Antibody variants against a Mor transcription activator family protein

The target is a Mor transcription activator family protein from Lachnospiraceae: MSYKKADKILPKELLEMIQQYVEGESIYIPRRTEHRRSWGDGTGIRQEIAARNSMLYRDYQDGTDPHRLADKYCLSLKSVQRILLQERRK

The starting antibody Fv, numbered sequentially along each chain: VH: EVQLVQSGAEVKKPGESLKISCKGSGYTFTDYAIGWVRQMPGKGLEWMGDILIEIDDPYYSEKFKVQVTISADKSISTAYLQWSSLKASDTAMYYCARVQPVLSGNLAYWGQGTLVTVSS VL: DIVMTQTPLSLSVTPGQPASISCRSSQSLLDPGGRNFLHWYLQKPGQSPQLLIYEASNRFEGVPDRFSGSGSGTDFTLKISRVEAEDVGVYYCMQAIQPPYTFGQGTKVEIK

Backbone model:
């Protein structure tokens, strides 16, 4: 059984999304359930991340500090601050 | 100790290209943004834009958006400001600064400045 | 663009006396989280700017406690409780709530 290097098999954009949660670690990716009518899966992930970022920004606007946001969303503080900046600049 | 060291003074003619540099040391370069600030002779400070180093994402003040390019090279911890065609009105002191923290937008650590003189 | 207006533009102070600089923004710098995105800088003669106060009232590391910032929303004040010779230079406020980030015109502080 061999490891596969993420940067060799994943698109750069997707790898960057994963790195918001974990970096420098090994993770298990379960086998997917076969899905006959699955479409827009990549689009769905982007939509989920966009919705997360919007909710995170809304929580910030409601008074939740970045350290608590990092805990709540399982993100590094660095990622939280970057997401908040990007949301504000929209 | 955090340090930002900028490239040396430049004397140029209108129409010439120029790329000035800002090298960060004493910290993890990719963890912060680098901003650029212009100071025209005898004038105040103007924010030109910044770059989120980790994701290579420059952001420009509209005033400077088509006049300059902001970029970085992570491998040598260096940010850049460049012009494709200088004008005499580009004569100014240019500072780079590290943003602390990224959301706050405060410019906590500053380079020594690069004087650019453009004369016909 | 958010306009930042400093008053006075020039200030001549007897050593040991207090100084006060006002900064007013054309829009609120207070975000819903209760933070004011207003920063103060000092540019001493012939030097790069240096951060004094971030987010209206927080002294940056190494800044003497004679410097203090206050205010919220659109009106901010930098105070120097006792001006020293090393405090000479131009003081700038800057907003960072929205791009383009903008500076005040500067306040030149001199010793008389």

All structures and binding outcomes here are predictions, with no measurements behind them.

1. With the starting antibody as the template, how does light-chain Asp31Tyr/Tyr101Gln fare? It ranks worse. In the template, Asp31 in CDR-L1 hydrogen-bonds to target Tyr60, and Tyr101 in CDR-L3 to target Arg89. Either bond may be lost, but the mutant cannot be placed reliably on the target.

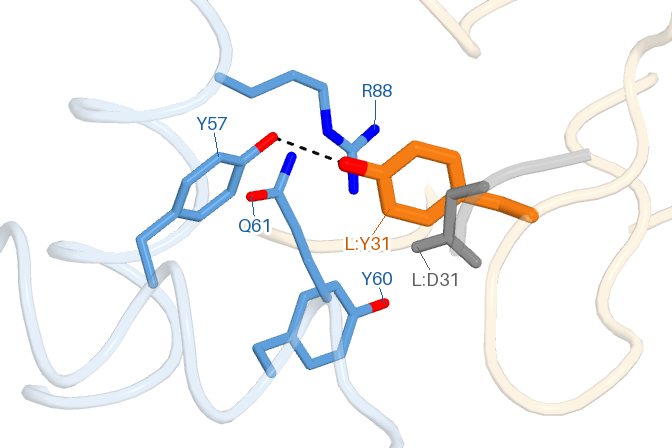
Light-chain Asp31Tyr near target Tyr60 and Arg88, with the old side chain gray, the new one orange and target residues blue. The close-ups each come from a single predicted structure, whose polar contacts are dashed; the text goes by what most predictions agree on, which may be fewer bonds.

2. What follows from exchanging two prolines in light-chain Pro32Asn/Pro99Glu? The mutant ranks worse. Pro32 rests against target Gln61 and Pro99 against target Arg89. Their polar replacements may loosen the loops, though the new binding geometry is uncertain.

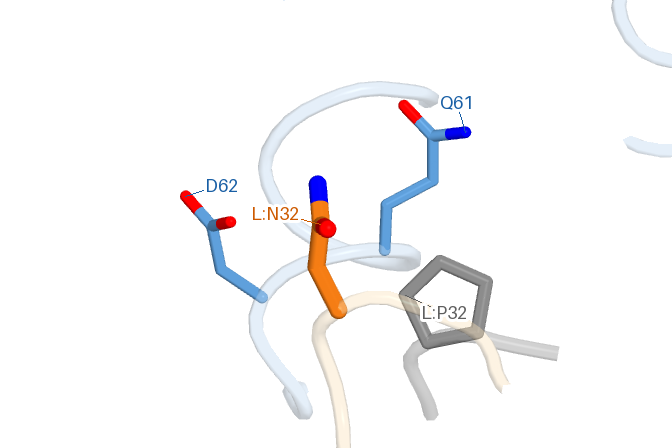
Light-chain Pro32Asn beside target Gln61 and Asp62.

3. What does light-chain Tyr101Phe do alone? It ranks worse, and no dependable model of the complex emerges. Phenylalanine keeps the ring but lacks the hydroxyl, which suggests that tyrosine's hydrogen bond to target Arg89 matters.

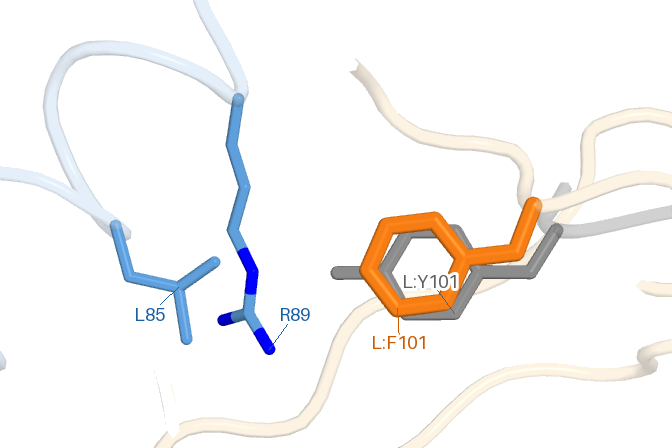
Light-chain Tyr101Phe with target Leu85 and Arg89.

4. How does heavy-chain Asp50Gln, in CDR-H2, combine with light-chain Phe37Pro, in CDR-L1? Together they rank worse. Glutamine lacks the charge behind Asp50's salt bridge to target Arg89, and proline lacks the aromatic ring that lies against target Arg88. The mutant's placement is unresolved, and either loss could be responsible.

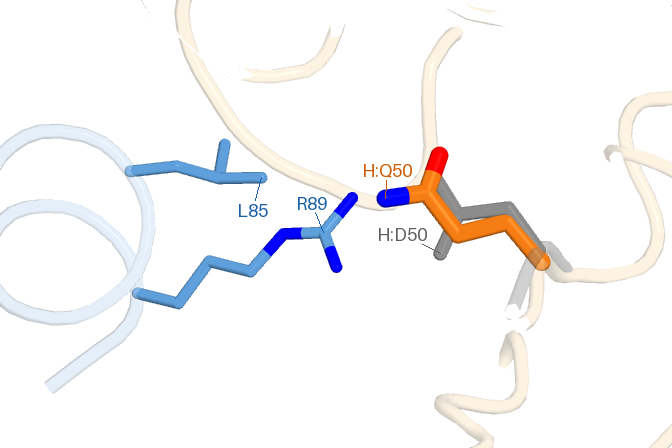
Heavy-chain Asp50Gln, overlaid on the template's pose, near target Leu85 and Arg89.

5. What happens when light-chain Gly33Tyr adds a ring to CDR-L1? The ranking hardly moves, so the template stays. Glycine only grazes target Tyr60 and Gln61, whereas tyrosine leans on target Asp65, apparently without net benefit.

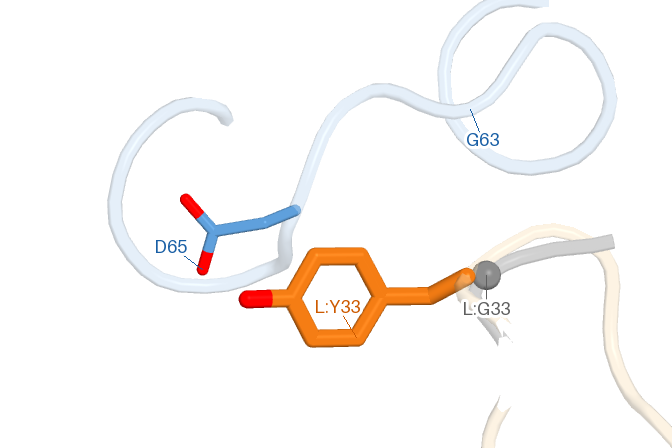
Light-chain Gly33Tyr near target Gly63 and Asp65, with the template overlaid on the mutant's pose.

6. Where does heavy-chain Pro101Leu, in CDR-H3, rank? It ranks better and becomes the template. Proline sits against target Gln81, while leucine only brushes it, so the contacts do not explain the gain. One possibility is that the loop benefits from a freer backbone.

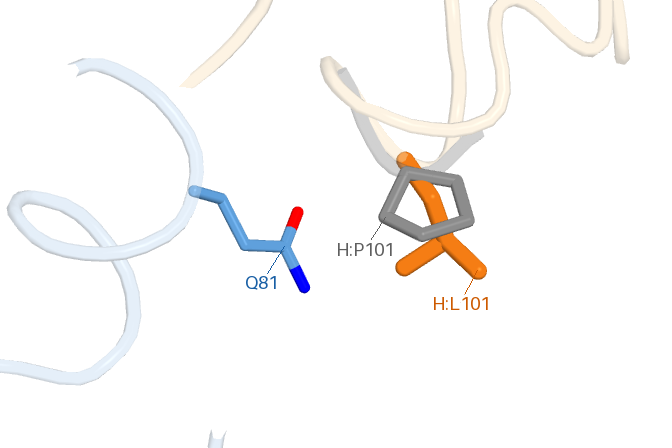
Heavy-chain Pro101Leu beside target Gln81.

7. And a proline replacement in CDR-L3, light-chain Pro99Tyr? This one ranks far worse. The compact proline fits against target Arg89. Tyrosine may crowd that spot or reshape the loop, but its position cannot be modelled with confidence.

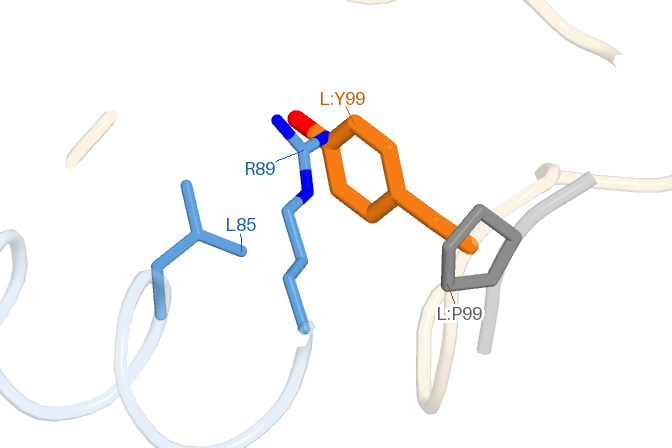
Light-chain Pro99Tyr, superimposed on the template's pose, with target Leu85 and Arg89.

8. What comes of heavy-chain Glu54Leu with light-chain Tyr101Asn? The pair ranks far worse. Glu54 in CDR-H2 lies near the like-charged target Glu23 but forms a salt bridge with target Lys78, and leucine gives up both interactions. Asparagine may be too short to keep tyrosine's bond to target Arg89. No reliable structure shows what takes their place.

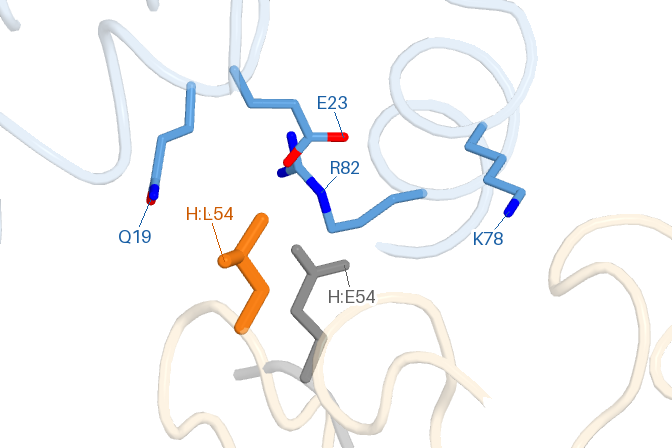
Heavy-chain Glu54Leu among target Glu23, Lys78 and Arg82.

9. How do two tryptophans, heavy-chain Tyr59Trp and light-chain Asp31Trp, perform? They rank far worse. Tyr59 in CDR-H2 lies against target Arg89, and Asp31 bonds to target Tyr60. The larger rings may fit poorly at either site, though the modelled complex is too uncertain to say.

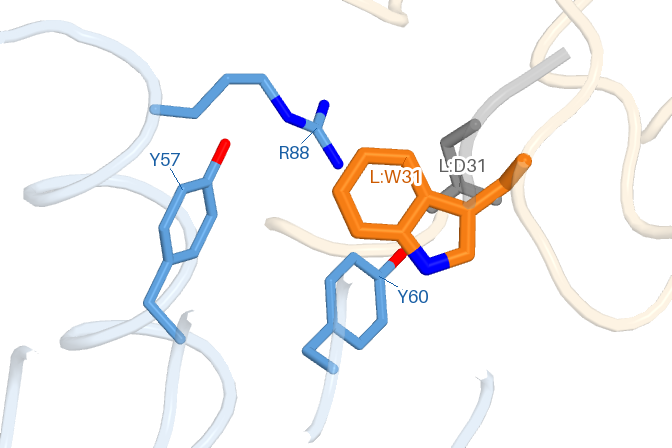
Light-chain Asp31Trp, placed on the template's pose, near target Tyr57, Tyr60 and Arg88.

10. What is the effect of heavy-chain Asp57Glu/Leu101Asn? The mutant ranks far better and is the new template. Asp57 in CDR-H2 scarcely reaches target Gln86, whereas glutamate, one carbon longer, hydrogen-bonds to it. Asn101, like leucine, only skims target Gln81. Packing is lost between heavy-chain Leu103 and target Leu85, and between light-chain Pro99 and target Arg89. The new bond is a plausible source of the gain, but neither replacement is tested alone.

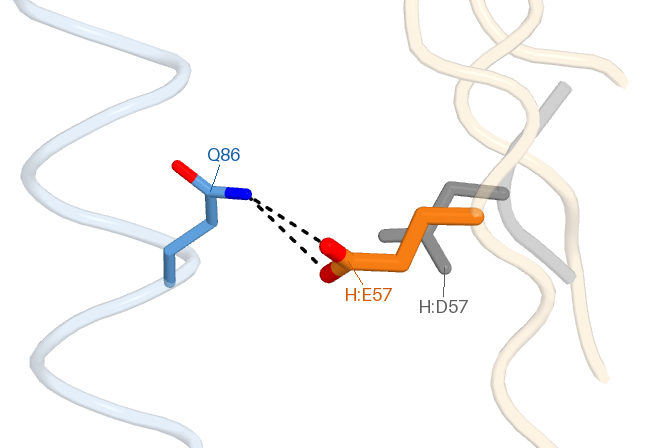
Heavy-chain Asp57Glu beside target Gln86.

11. Does light-chain Ala96Gly, in CDR-L3, change the ranking? It ranks about the same and is not kept. Both residues make only marginal contact with target Arg88, so the methyl group seems dispensable. An added hydrogen bond from light-chain Tyr101 to that arginine brings no evident advantage.

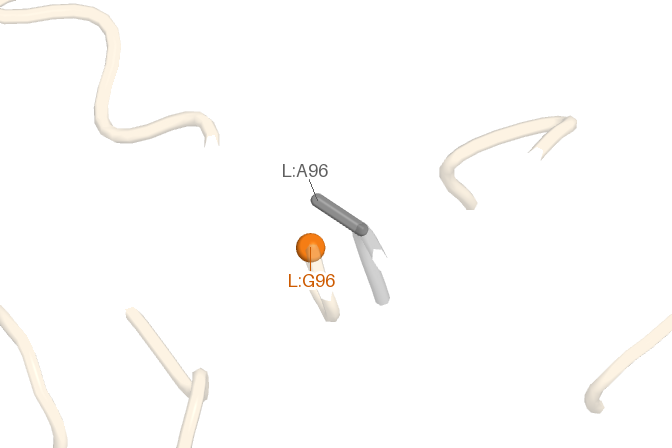
Light-chain Ala96Gly, with no target residue near enough to draw.

12. What about a positive charge in CDR-H2, from heavy-chain Ile55Lys? The mutant ranks about level with the template, which stays. Isoleucine lightly touches target Arg82 and Gln86. Lysine presses against Arg82, but repulsion between their charges may cancel the benefit of closer packing.

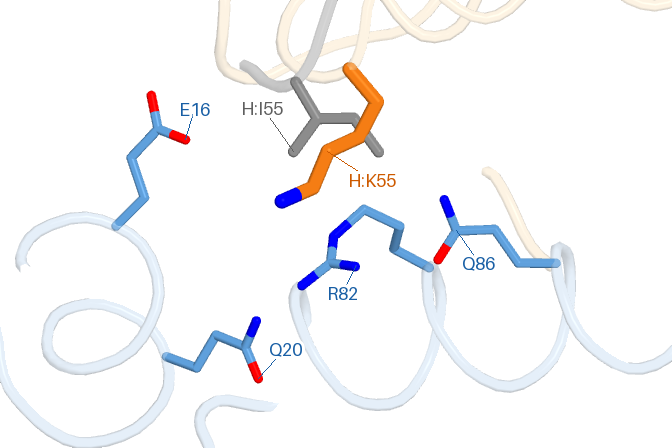
Heavy-chain Ile55Lys with target Glu16, Arg82 and Gln86.

13. How does heavy-chain Asp50Phe fare alongside light-chain Pro32Thr? The combination ranks far worse. Phenylalanine cannot form Asp50's salt bridge to target Arg89, and threonine replaces a proline nestled against target Tyr60 and Gln61. With no trustworthy bound arrangement, the cause could lie in either chain.

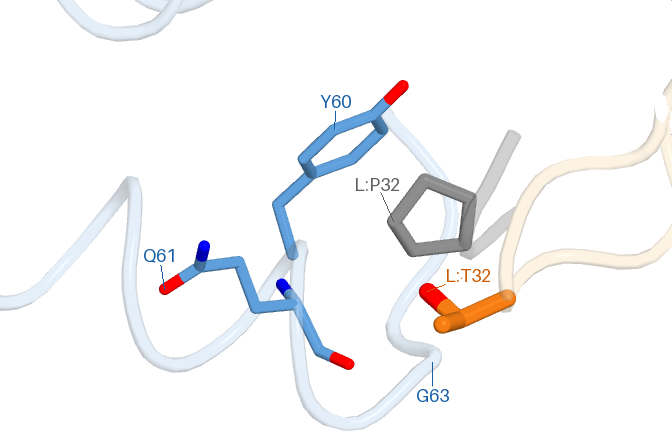
Light-chain Pro32Thr, overlaid on the template's pose, near target Tyr60 and Gln61.

14. What if heavy-chain Asn101Leu restores the leucine while light-chain Asp31Leu adds another? The result ranks far worse. Light-chain Leu31 loses the hydrogen bond to target Tyr60, and heavy-chain Leu101 holds no consistent contact. Heavy-chain Val102 and Leu103 stop packing against target Gln81, as does heavy-chain Leu52 against target Leu85. A new backbone hydrogen bond between light-chain Ala96 and target Arg88 apparently cannot compensate. Either replacement may contribute.

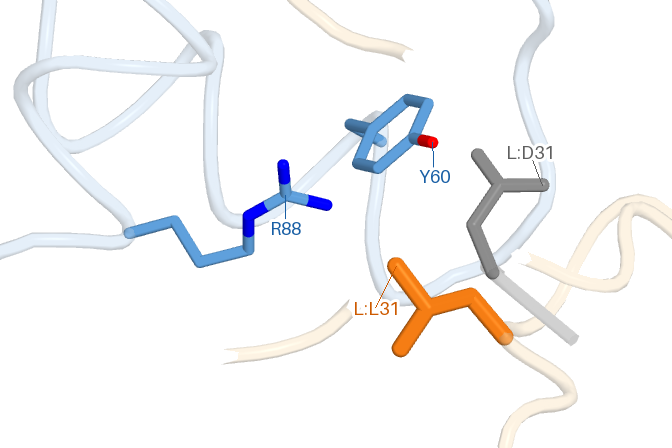
Light-chain Asp31Leu with target Tyr60 and Arg88.

15. Where does light-chain Asp31Tyr/Ile97Ala land? It ranks worse than the template. In CDR-L3, alanine preserves isoleucine's backbone hydrogen bond to target Arg88. Tyr31 settles against that arginine instead of bonding to target Tyr60, and heavy-chain Leu103 also loses its packing with Tyr60. This points toward position 31 without isolating it.

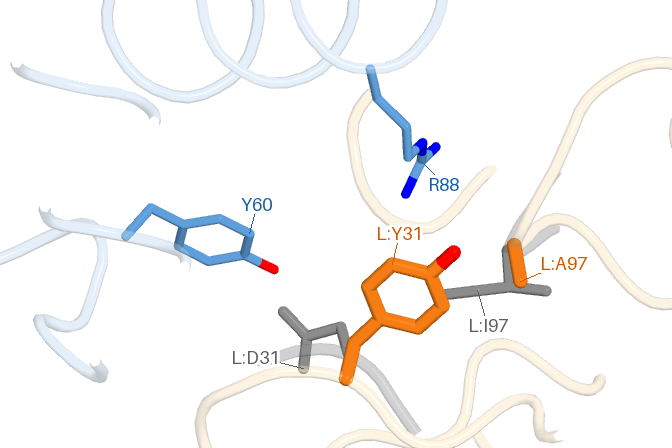
Light-chain Asp31Tyr/Ile97Ala near target Tyr60 and Arg88.

16. What results from heavy-chain Ile55Glu with light-chain Arg35Lys? This mutant ranks better and becomes the template. Glu55 turns a glancing contact with target Arg82 into a salt bridge. In CDR-L1, Arg35 only grazes target His67, and lysine finds no lasting partner. Heavy-chain Thr30 and Asp31 gain backbone hydrogen bonds to target Arg82, and that Asp31 also packs against target Lys78. Since lysine at heavy-chain 55 makes little difference, charge pairing is a likely explanation, although the light-chain replacement may contribute.

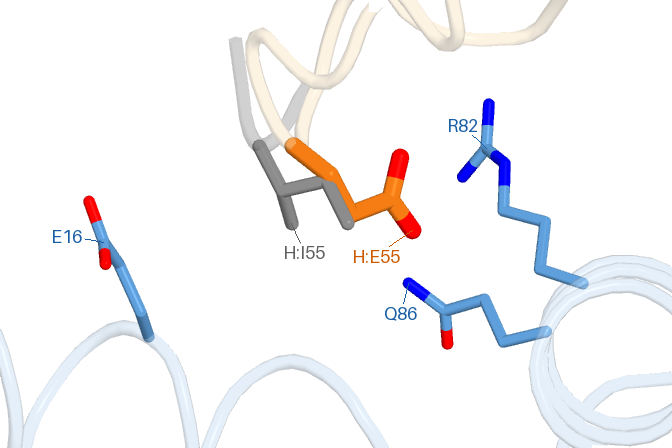
Heavy-chain Ile55Glu with target Glu16, Arg82 and Gln86.

Mutant 16 is the best design overall. It carries heavy-chain Ile55Glu/Asp57Glu/Pro101Asn and light-chain Arg35Lys, ranks far better than the start, and has a confidently predicted interface: VH: EVQLVQSGAEVKKPGESLKISCKGSGYTFTDYAIGWVRQMPGKGLEWMGDILIEEDEPYYSEKFKVQVTISADKSISTAYLQWSSLKASDTAMYYCARVQNVLSGNLAYWGQGTLVTVSS VL: DIVMTQTPLSLSVTPGQPASISCRSSQSLLDPGGKNFLHWYLQKPGQSPQLLIYEASNRFEGVPDRFSGSGSGTDFTLKISRVEAEDVGVYYCMQAIQPPYTFGQGTKVEIK

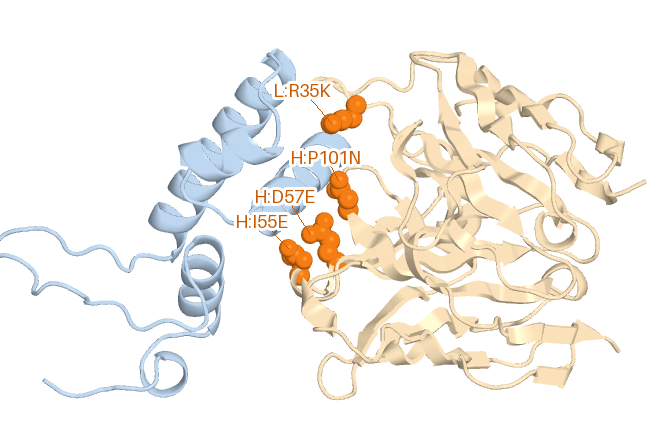
The whole final complex, with the target pale blue, the antibody pale orange and side chains that differ from the start as orange spheres.

Against this largely helical, positively charged site, the predictions favor an acidic CDR-H2: heavy-chain Asp50 for target Arg89, Glu55 for target Arg82, and Glu57 to reach target Gln86. Heavy-chain Leu52, Val102 and Leu103 supply nonpolar packing over target Tyr60, Leu84 and Leu85. At heavy-chain 101, leucine is preferred to proline, and the best design carries asparagine, which there hydrogen-bonds to target Gln81.

In the light chain, the predictions favor Asp31 and Pro32 beside target Tyr60 and Gln61, the hydroxyl-bearing Tyr101 for target Arg89, and proline at 99. The clearest things to avoid are phenylalanine at light-chain 101 and tyrosine at light-chain 99, each tested alone. Bulky hydrophobic residues at light-chain 31, replacement of light-chain Pro32 and loss of the charge at heavy-chain 50 also look unfavorable, though that evidence comes only from paired replacements.